# Fitting a minibinder to a DUF2262 domain

The surface this binder covers is mostly a run of β-strands, edged by loops and a bit of helix, where acidic side chains alternate with hydrophobic and aromatic patches. It belongs to a DUF2262 domain-containing protein from Ruminococcus. The binder, a 68-residue helical minibinder, lays its first two helices across it.

Target sequence: MSLFGKLFGKKEKPEKPVDPHVDTPWGPLYFNGIKYNTYEYEGMVDWYDDIDDPCDITIECDVDGVDDITRGLEKFMYIMEHKADIDYQVKMVALDKFADSDGMVMSEKQRMPMSKELFLESMPIICITIMRDGSIDFHIYYNDIFDVENIDVIYTDKGTFEVSFEKFEY

Starting binder: DDEQEYYFRRFRRFARMFYRLRRKNRDGDDERYRDRLDHLERLLRYYARLYFGVDDDEEFERLLRRFE

Folding the sequences together gives this model.
Amino acid sequence: MSLFGKLFGKKEKPEKPVDPHVDTPWGPLYFNGIKYNTYEYEGMVDWYDDIDDPCDITIECDVDGVDDITRGLEKFMYIMEHKADIDYQVKMVALDKFADSDGMVMSEKQRMPMSKELFLESMPIICITIMRDGSIDFHIYYNDIFDVENIDVIYTDKGTFEVSFEKFEY
Amino acid sequence: DDEQEYYFRRFRRFARMFYRLRRKNRDGDDERYRDRLDHLERLLRYYARLYFGVDDDEEFERLLRRFE
């Protein structure tokens, strides 16, 4: 009986998964598993300094070929330290894709022009993903402003911006 | 393949956001997140079709609950 109990307790003393995390000046990022040879760390940050409306952050890391979290953390630190400028640049890239020659955007919901200022106010970034290839995906929320359903602005590892968007067919 | 991996990662990412924001909306008794939750649900349905082959509302609801 005592040997039986010791064998179970000693050998099978469970190491429960601890949610590993990385501390940052803007809060912890928590490990969220492996799929398709990718680690993910996730958290929330105050991108707009609004505690009631945080932005979702994900850092993807390759298991096999890249310094895991270090490169993603450097990019995360950079974007957080320059968030106001980056927010503006990202939104201006999106605006340039949808604006006419006068810088006006036709609101799908209202079928009216939308000023640059209203556009910038109406398009919060709600999710930022630092991807395993080093690019950064800024996912933009919009509440039926455009004739598209999915707007992402990608900052590539080469320092260029790309806009990804789709119109969903319902 | 790489396309399927992308669809799955997008679905999982938006599902986590959806449930986090949904909990916040319930606790706050606040309508401020309604439009954002509707947006996330549209994205989730889109990627559910592409990765899981799910088009049916009941199947989608069951699928999404698995990510809560």

Nothing here is measured in a lab: the structures are predictions, and each outcome is a computed judgement of the interface. Every mutant is made from, and compared with, the best design so far. Residues are the binder's unless marked as the target's.

## Lys14 and Asp43

Q: What happens with lysine in place of Phe14 on helix 1 and aspartate in place of Leu43 on helix 2?

A: The mutant ranks worse and has no reliable pose. Both original side chains rest on the target's His139, and Leu43 also meets its Asn150 and Phe168. Charged groups probably suit this patch poorly.

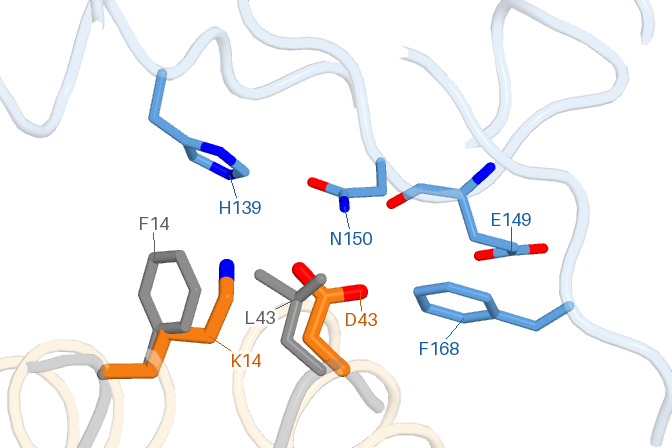
Lys14 and Asp43 overlaid on the earlier pose by the target's His139 and Phe168, with old side chains gray, new ones orange and target residues blue. Each close-up shows one of several predicted models, with close polar atoms joined by dashes; only those that persist from model to model count as bonds in the text.

## Lys12 and Val42

Q: How does the binder fare with lysine in place of Arg12 and valine in place of Arg42?

A: It is a far poorer predicted binder and cannot be placed with confidence. Arg12 forms a salt bridge with the target's Glu40, and Arg42 with its Glu149. Lysine keeps the charge but has less reach, while valine has no charge, so either could be responsible.

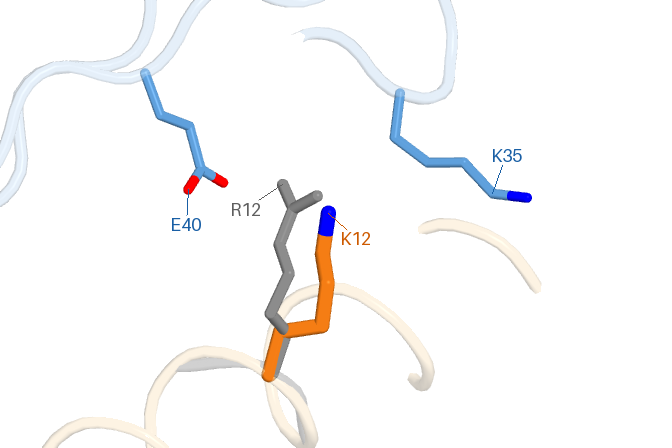
Lys12 overlaid on the earlier pose, with the target's Lys35 and Glu40.

## Lys9 and Trp51

Q: What follows from lysine in place of Arg9 and tryptophan in place of Tyr51?

A: The modelled interface deteriorates sharply, leaving no dependable pose. Arg9 pairs with the target's Glu60, though it also lies near the target's positive Arg132. Tyr51 only grazes the target's Tyr36. A weakened ion pair or the bulkier ring might explain the result.

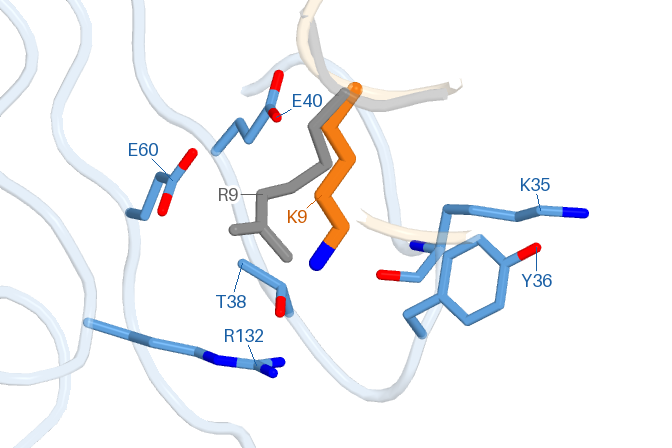
Lys9 overlaid on the earlier pose, with the target's Glu40, Glu60 and Arg132.

## Met5, Gln16 and Lys43

Q: What about methionine in place of Glu5, glutamine in place of Arg16 and lysine in place of Leu43?

A: This mutant ranks far worse, and its placement is uncertain. The replacements remove the charges that pair Glu5 with the target's Arg132 and Arg16 with its Glu40 and Glu42. Position 43 again takes a charge where leucine offers nonpolar packing.

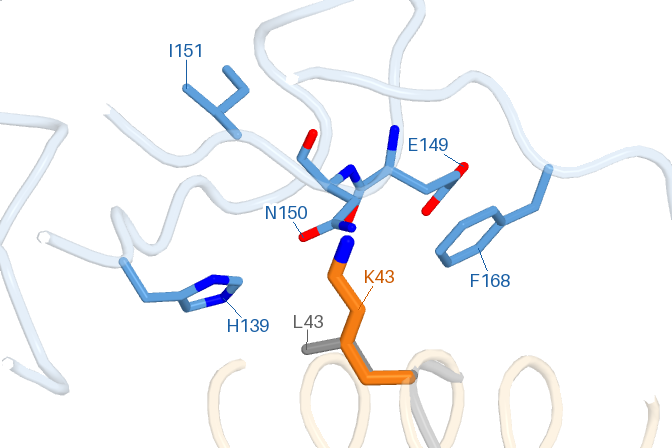
Lys43 overlaid on the earlier pose, with the target's His139, Asn150 and Phe168.

## Met4 and His46

Q: What is the effect of methionine in place of Gln4 and histidine in place of Tyr46?

A: The mutant ranks better and becomes the best design so far. Position 4 has no lasting target contact either way, and His46, like the tyrosine, hydrogen-bonds to the target's Glu166 and lies against its Phe168. Elsewhere, Arg9 gains a salt bridge to the target's Glu40 as Arg16 loses one. These contacts do not clearly explain the gain.

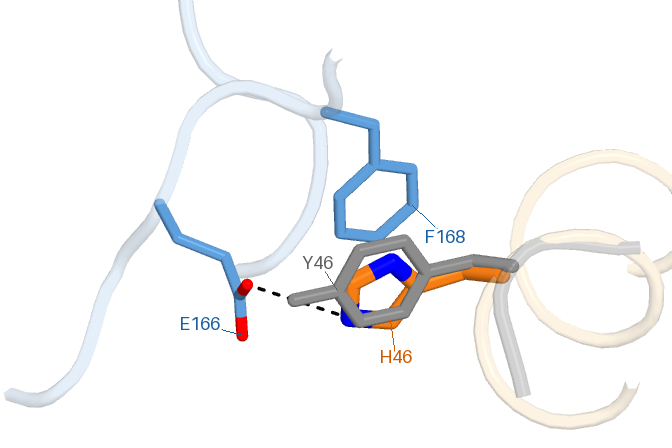
His46 with the target's Glu166 and Phe168.

## Gln13, Tyr20 and Asn35

Q: How does the design respond to glutamine in place of Arg13, tyrosine in place of Arg20 and asparagine in place of Asp35?

A: It underperforms badly in silico and docks differently. Arg13's salt bridges to the target's Glu40 and Glu60 give way to glutamine contacts with its Asp137 and His139. Position 20 leaves the target's Met44 and Asp56 for its Asp53, Ile126 and Tyr141, and position 35 lets go of the target's Asn143.

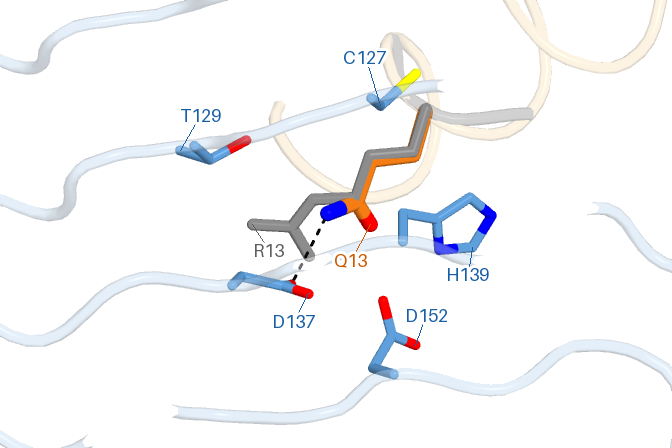
Gln13 with the target's Asp137 and His139, the old binder overlaid on the new pose.

## Lys13 and Tyr39

Q: What comes of lysine in place of Arg13 and tyrosine in place of His39?

A: The modelled interface improves, and both replacements are carried forward. Lys13 trades arginine's salt bridges for packing against the target's Cys127 and a hydrogen bond to its Thr129. Tyr39 retains histidine's hydrogen bond to the target's His139 and its packing against Tyr141 and Tyr142 there. It also bonds to the backbone of the target's Ile140, plausibly thanks to its longer reach.

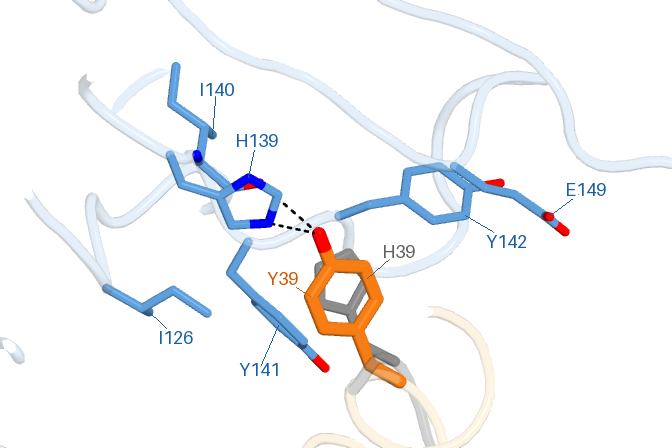
Tyr39 with the target's His139, Ile140, Tyr141 and Tyr142.

## Trp16 and Leu39

Q: What happens with tryptophan in place of Arg16 and leucine in place of Tyr39?

A: The result is a much poorer predicted binder with no trustworthy pose. Arg16 sits among the target's Glu40, Glu42 and Asp56, whose charge tryptophan cannot balance. Leucine's side chain cannot make Tyr39's hydrogen bonds. Either loss could matter.

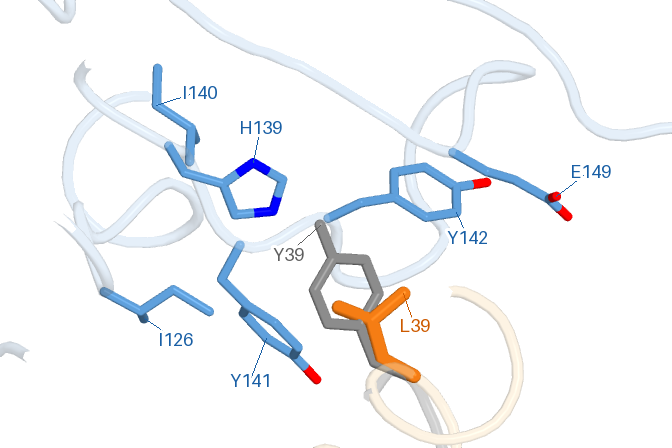
Leu39 overlaid on the earlier pose, with the target's His139, Ile140 and Tyr141.

## His10 and Arg39

Q: How do histidine in place of Arg10 and arginine in place of Tyr39 fare?

A: The pair ranks far worse, and the binder shifts. Arg10's salt bridges to the target's Asp137 and Asp152 shrink to a hydrogen bond with the latter, as might be expected of a shorter, mostly neutral side chain. Arg39 keeps only the packing against the target's Tyr142.

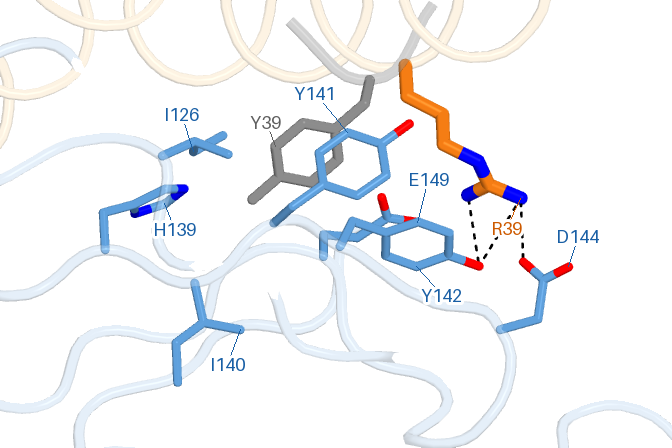
Arg39 with the target's His139, Tyr141 and Tyr142.

## Tyr8, Leu17 and His39

Q: What about tyrosine in place of Phe8, leucine in place of Met17 and histidine in place of Tyr39?

A: This mutant underperforms in silico. Tyr8 leans on the target's Lys35 just as phenylalanine does. Leu17 keeps the target's Ile126 but exchanges its Asp56 and Cys127 for its Met44. His39 loses touch with the target's Ile140 backbone and Tyr142, which hints that tyrosine fits better, though the effect is not isolated.

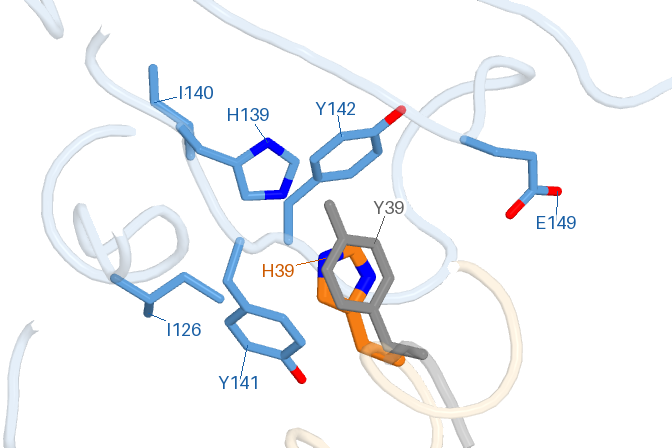
His39 with the target's His139, Ile140, Tyr141 and Tyr142.

## Ala5, Gln13 and Leu17

Q: What follows from alanine in place of Glu5, glutamine in place of Lys13 and leucine in place of Met17?

A: The mutant is a better predicted binder and takes over as the best design so far. Ala5 gives up contact with the target's Tyr36 and Arg132. Gln13, whose amide both donates and accepts hydrogen bonds, links the target's Asp56, Thr58 and Thr129. Leu17 nestles against the target's Met44, Pro54, Asp56 and Ile126. Gln13 and Leu17 each appear in an earlier, lower-ranked mutant, so their company evidently matters.

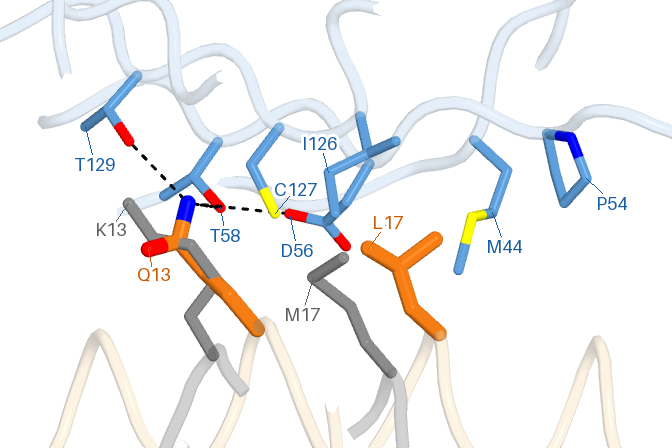
Gln13 and Leu17 with the target's Met44, Pro54, Asp56, Thr58, Ile126 and Thr129.

## Tyr8 and His20

Q: What is the effect of tyrosine in place of Phe8 and histidine in place of Arg20?

A: The modelled interface deteriorates greatly, and the pose changes. Position 8 moves from the target's Tyr36 and Thr38 to its Lys35 and Glu40, with a hydrogen bond to its Asn32. Arg20 lies along the target's Met44 and Pro54, whereas His20 merely brushes its Asp53 and Ile126.

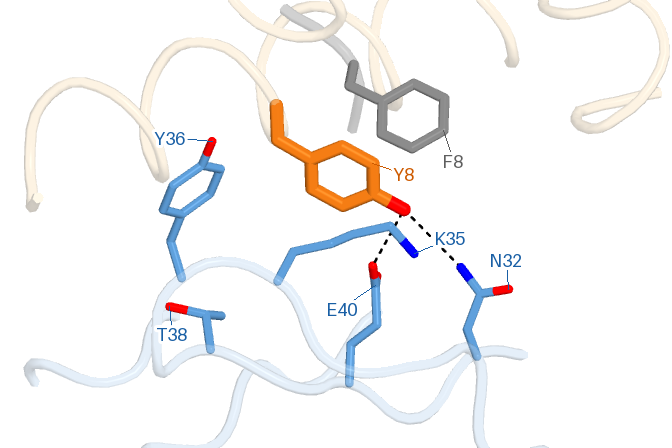
Tyr8 with the target's Asn32, Lys35, Tyr36, Thr38 and Glu40.

## Val14 and Phe20

Q: How does the binder fare with valine in place of Phe14 and phenylalanine in place of Arg20?

A: It ranks far worse and adopts another pose. The smaller Val14 loses the target's Cys127 and His139. Phe20 leaves the target's Met44 and Pro54 for its Asp53, Ile126 and Tyr141. Tyrosine, histidine and phenylalanine at position 20 all coincide with a different pose, suggesting that a ring fits badly where a flexible chain lies.

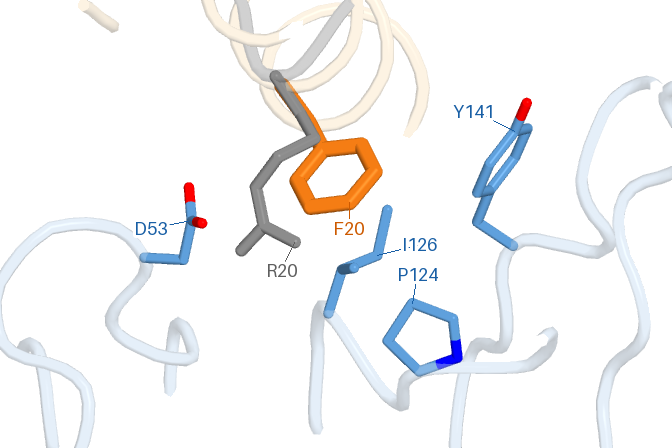
Phe20 with the target's Asp53, Ile126 and Tyr141, the old binder overlaid on the new pose.

## Ala12, Val21 and Glu47

Q: What comes of alanine in place of Arg12, valine in place of Leu21 and glutamate in place of Tyr47?

A: The mutant underperforms by a wide margin in silico. Ala12 loses the target's Tyr36 and the salt bridge to its Glu40. Val21 no longer reaches the target's Pro54, and Glu47 only skims the target's Asn150, to which tyrosine hydrogen-bonds. All three side chains may simply be too short.

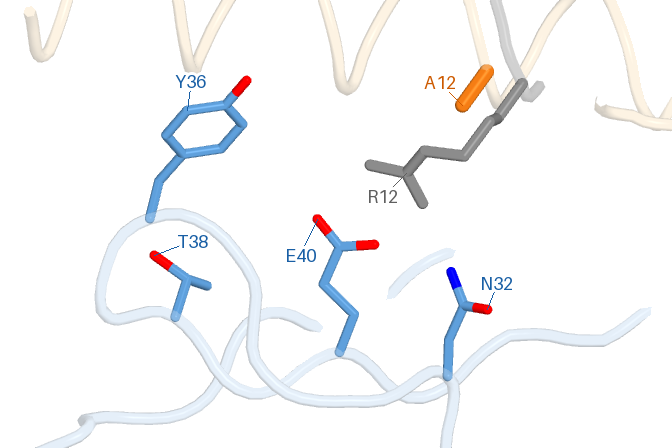
Ala12 with the target's Tyr36 and Glu40.

## Trp19, Ala24 and Ser33

Q: What happens with tryptophan in place of Tyr19, alanine in place of Lys24 and serine in place of Tyr33?

A: The mutant ranks about level, so the best design so far stays. Position 19 makes no lasting contact before or after. Ala24 and Ser33 give up hydrogen bonds and packing at the target's Ile51–Asp52 loop, along with lysine's salt bridge. Those contacts seem dispensable, although Arg32 may compensate by switching from the target's Asp52 to its Asp53.

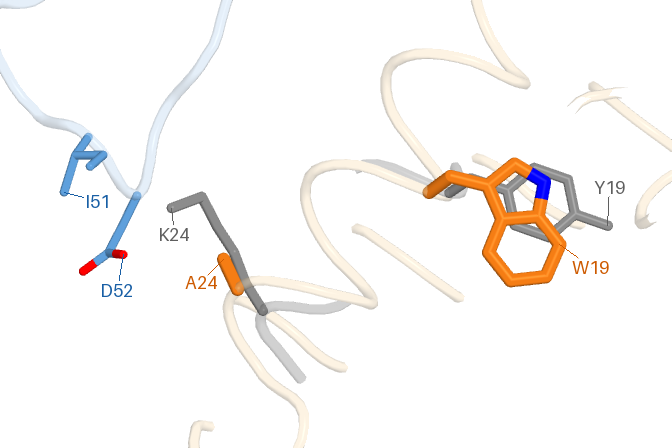
Ala24 and Trp19, with the target's Ile51 and Asp52.

## Tyr17 and Glu20

Q: What about tyrosine in place of Leu17 and glutamate in place of Arg20?

A: This is a poorer predicted binder. Tyr17 gains a hydrogen bond to the backbone of the target's Pro54 but loses its Met44 and Asp56. Glu20 preserves arginine's packing against the target's Met44 and Pro54, yet brings negative charge to an acidic neighbourhood, a possible cost.

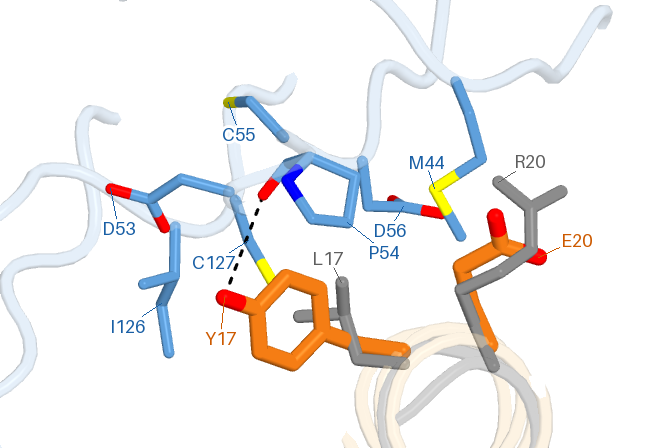
Tyr17 and Glu20 with the target's Met44, Pro54, Asp56 and Ile126.

## His43 and Glu47

Q: How do histidine in place of Leu43 and glutamate in place of Tyr47 fare?

A: The modelled interface deteriorates. His43 still touches the target's Phe168 and adds hydrogen bonds to its Glu149 backbone and Asn150, while Glu47 loses tyrosine's bond to that asparagine. New polar contacts may not repay the burial of a polar ring or the missing tyrosine.

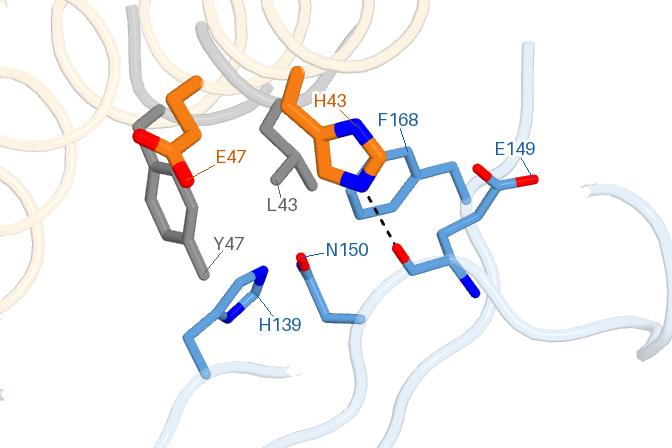
His43 and Glu47 with the target's Glu149, Asn150 and Phe168.

## Leu12, Lys14 and Phe32

Q: What follows from leucine in place of Arg12, lysine in place of Phe14 and phenylalanine in place of Arg32?

A: The mutant ranks far worse, without a credible pose. Neither Arg12's salt bridge to the target's Glu40 nor that from Arg32, in a binder loop, to the target's Asp52 can survive. The ring that covers the target's Cys127 and His139 is gone too.

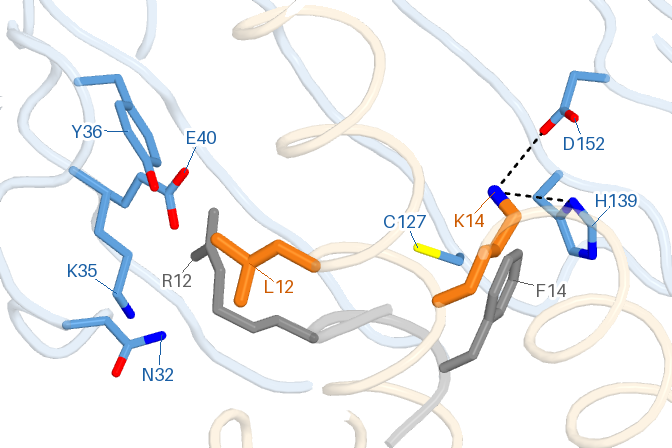
Leu12 and Lys14 overlaid on the earlier pose, with the target's Glu40, Cys127 and His139.

## What this target wants

The best design overall carries Met4, Ala5, Gln13, Leu17, Tyr39 and His46. It ranks far better than the start, and its interface is predicted with confidence.

Final binder: DDEMAYYFRRFRQFARLFYRLRRKNRDGDDERYRDRLDYLERLLRHYARLYFGVDDDEEFERLLRRFE

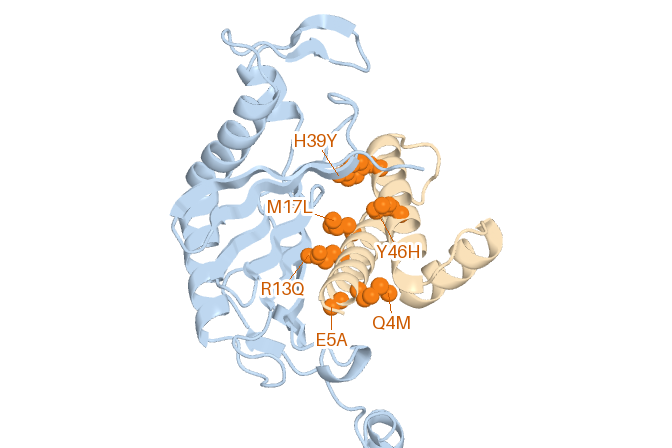
The final complex, with the target pale blue, the binder pale orange and side chains that differ from the start as orange spheres.

Because replacements always come in groups, each position's role is an inference. The predictions favor arginines along helix 1 facing the target's acids: Arg9 at Glu60, Arg10 at Asp137 and Asp152, Arg12 at Glu40, and Arg16 at Glu42 and Asp56. Among them, neutral Gln13 hydrogen-bonds to the target's Asp56, Thr58 and Thr129.

They also favor nonpolar packing, with Phe8 on the target's Tyr36, Phe14 on its Cys127 and His139, Leu17 and Arg20's long chain on its Met44 and Pro54, and Leu43 on its Phe168. Tyrosines suit positions 39 and 47, hydrogen-bonding around the target's His139 and to its Asn150 respectively. Positions 19, 24 and 33 appear more forgiving.

The predictions argue against rings at position 20, charges at 14 or 43, glutamate at 47, and giving up the arginines at 9, 10, 12 and 16, even for lysine at 9 or 12.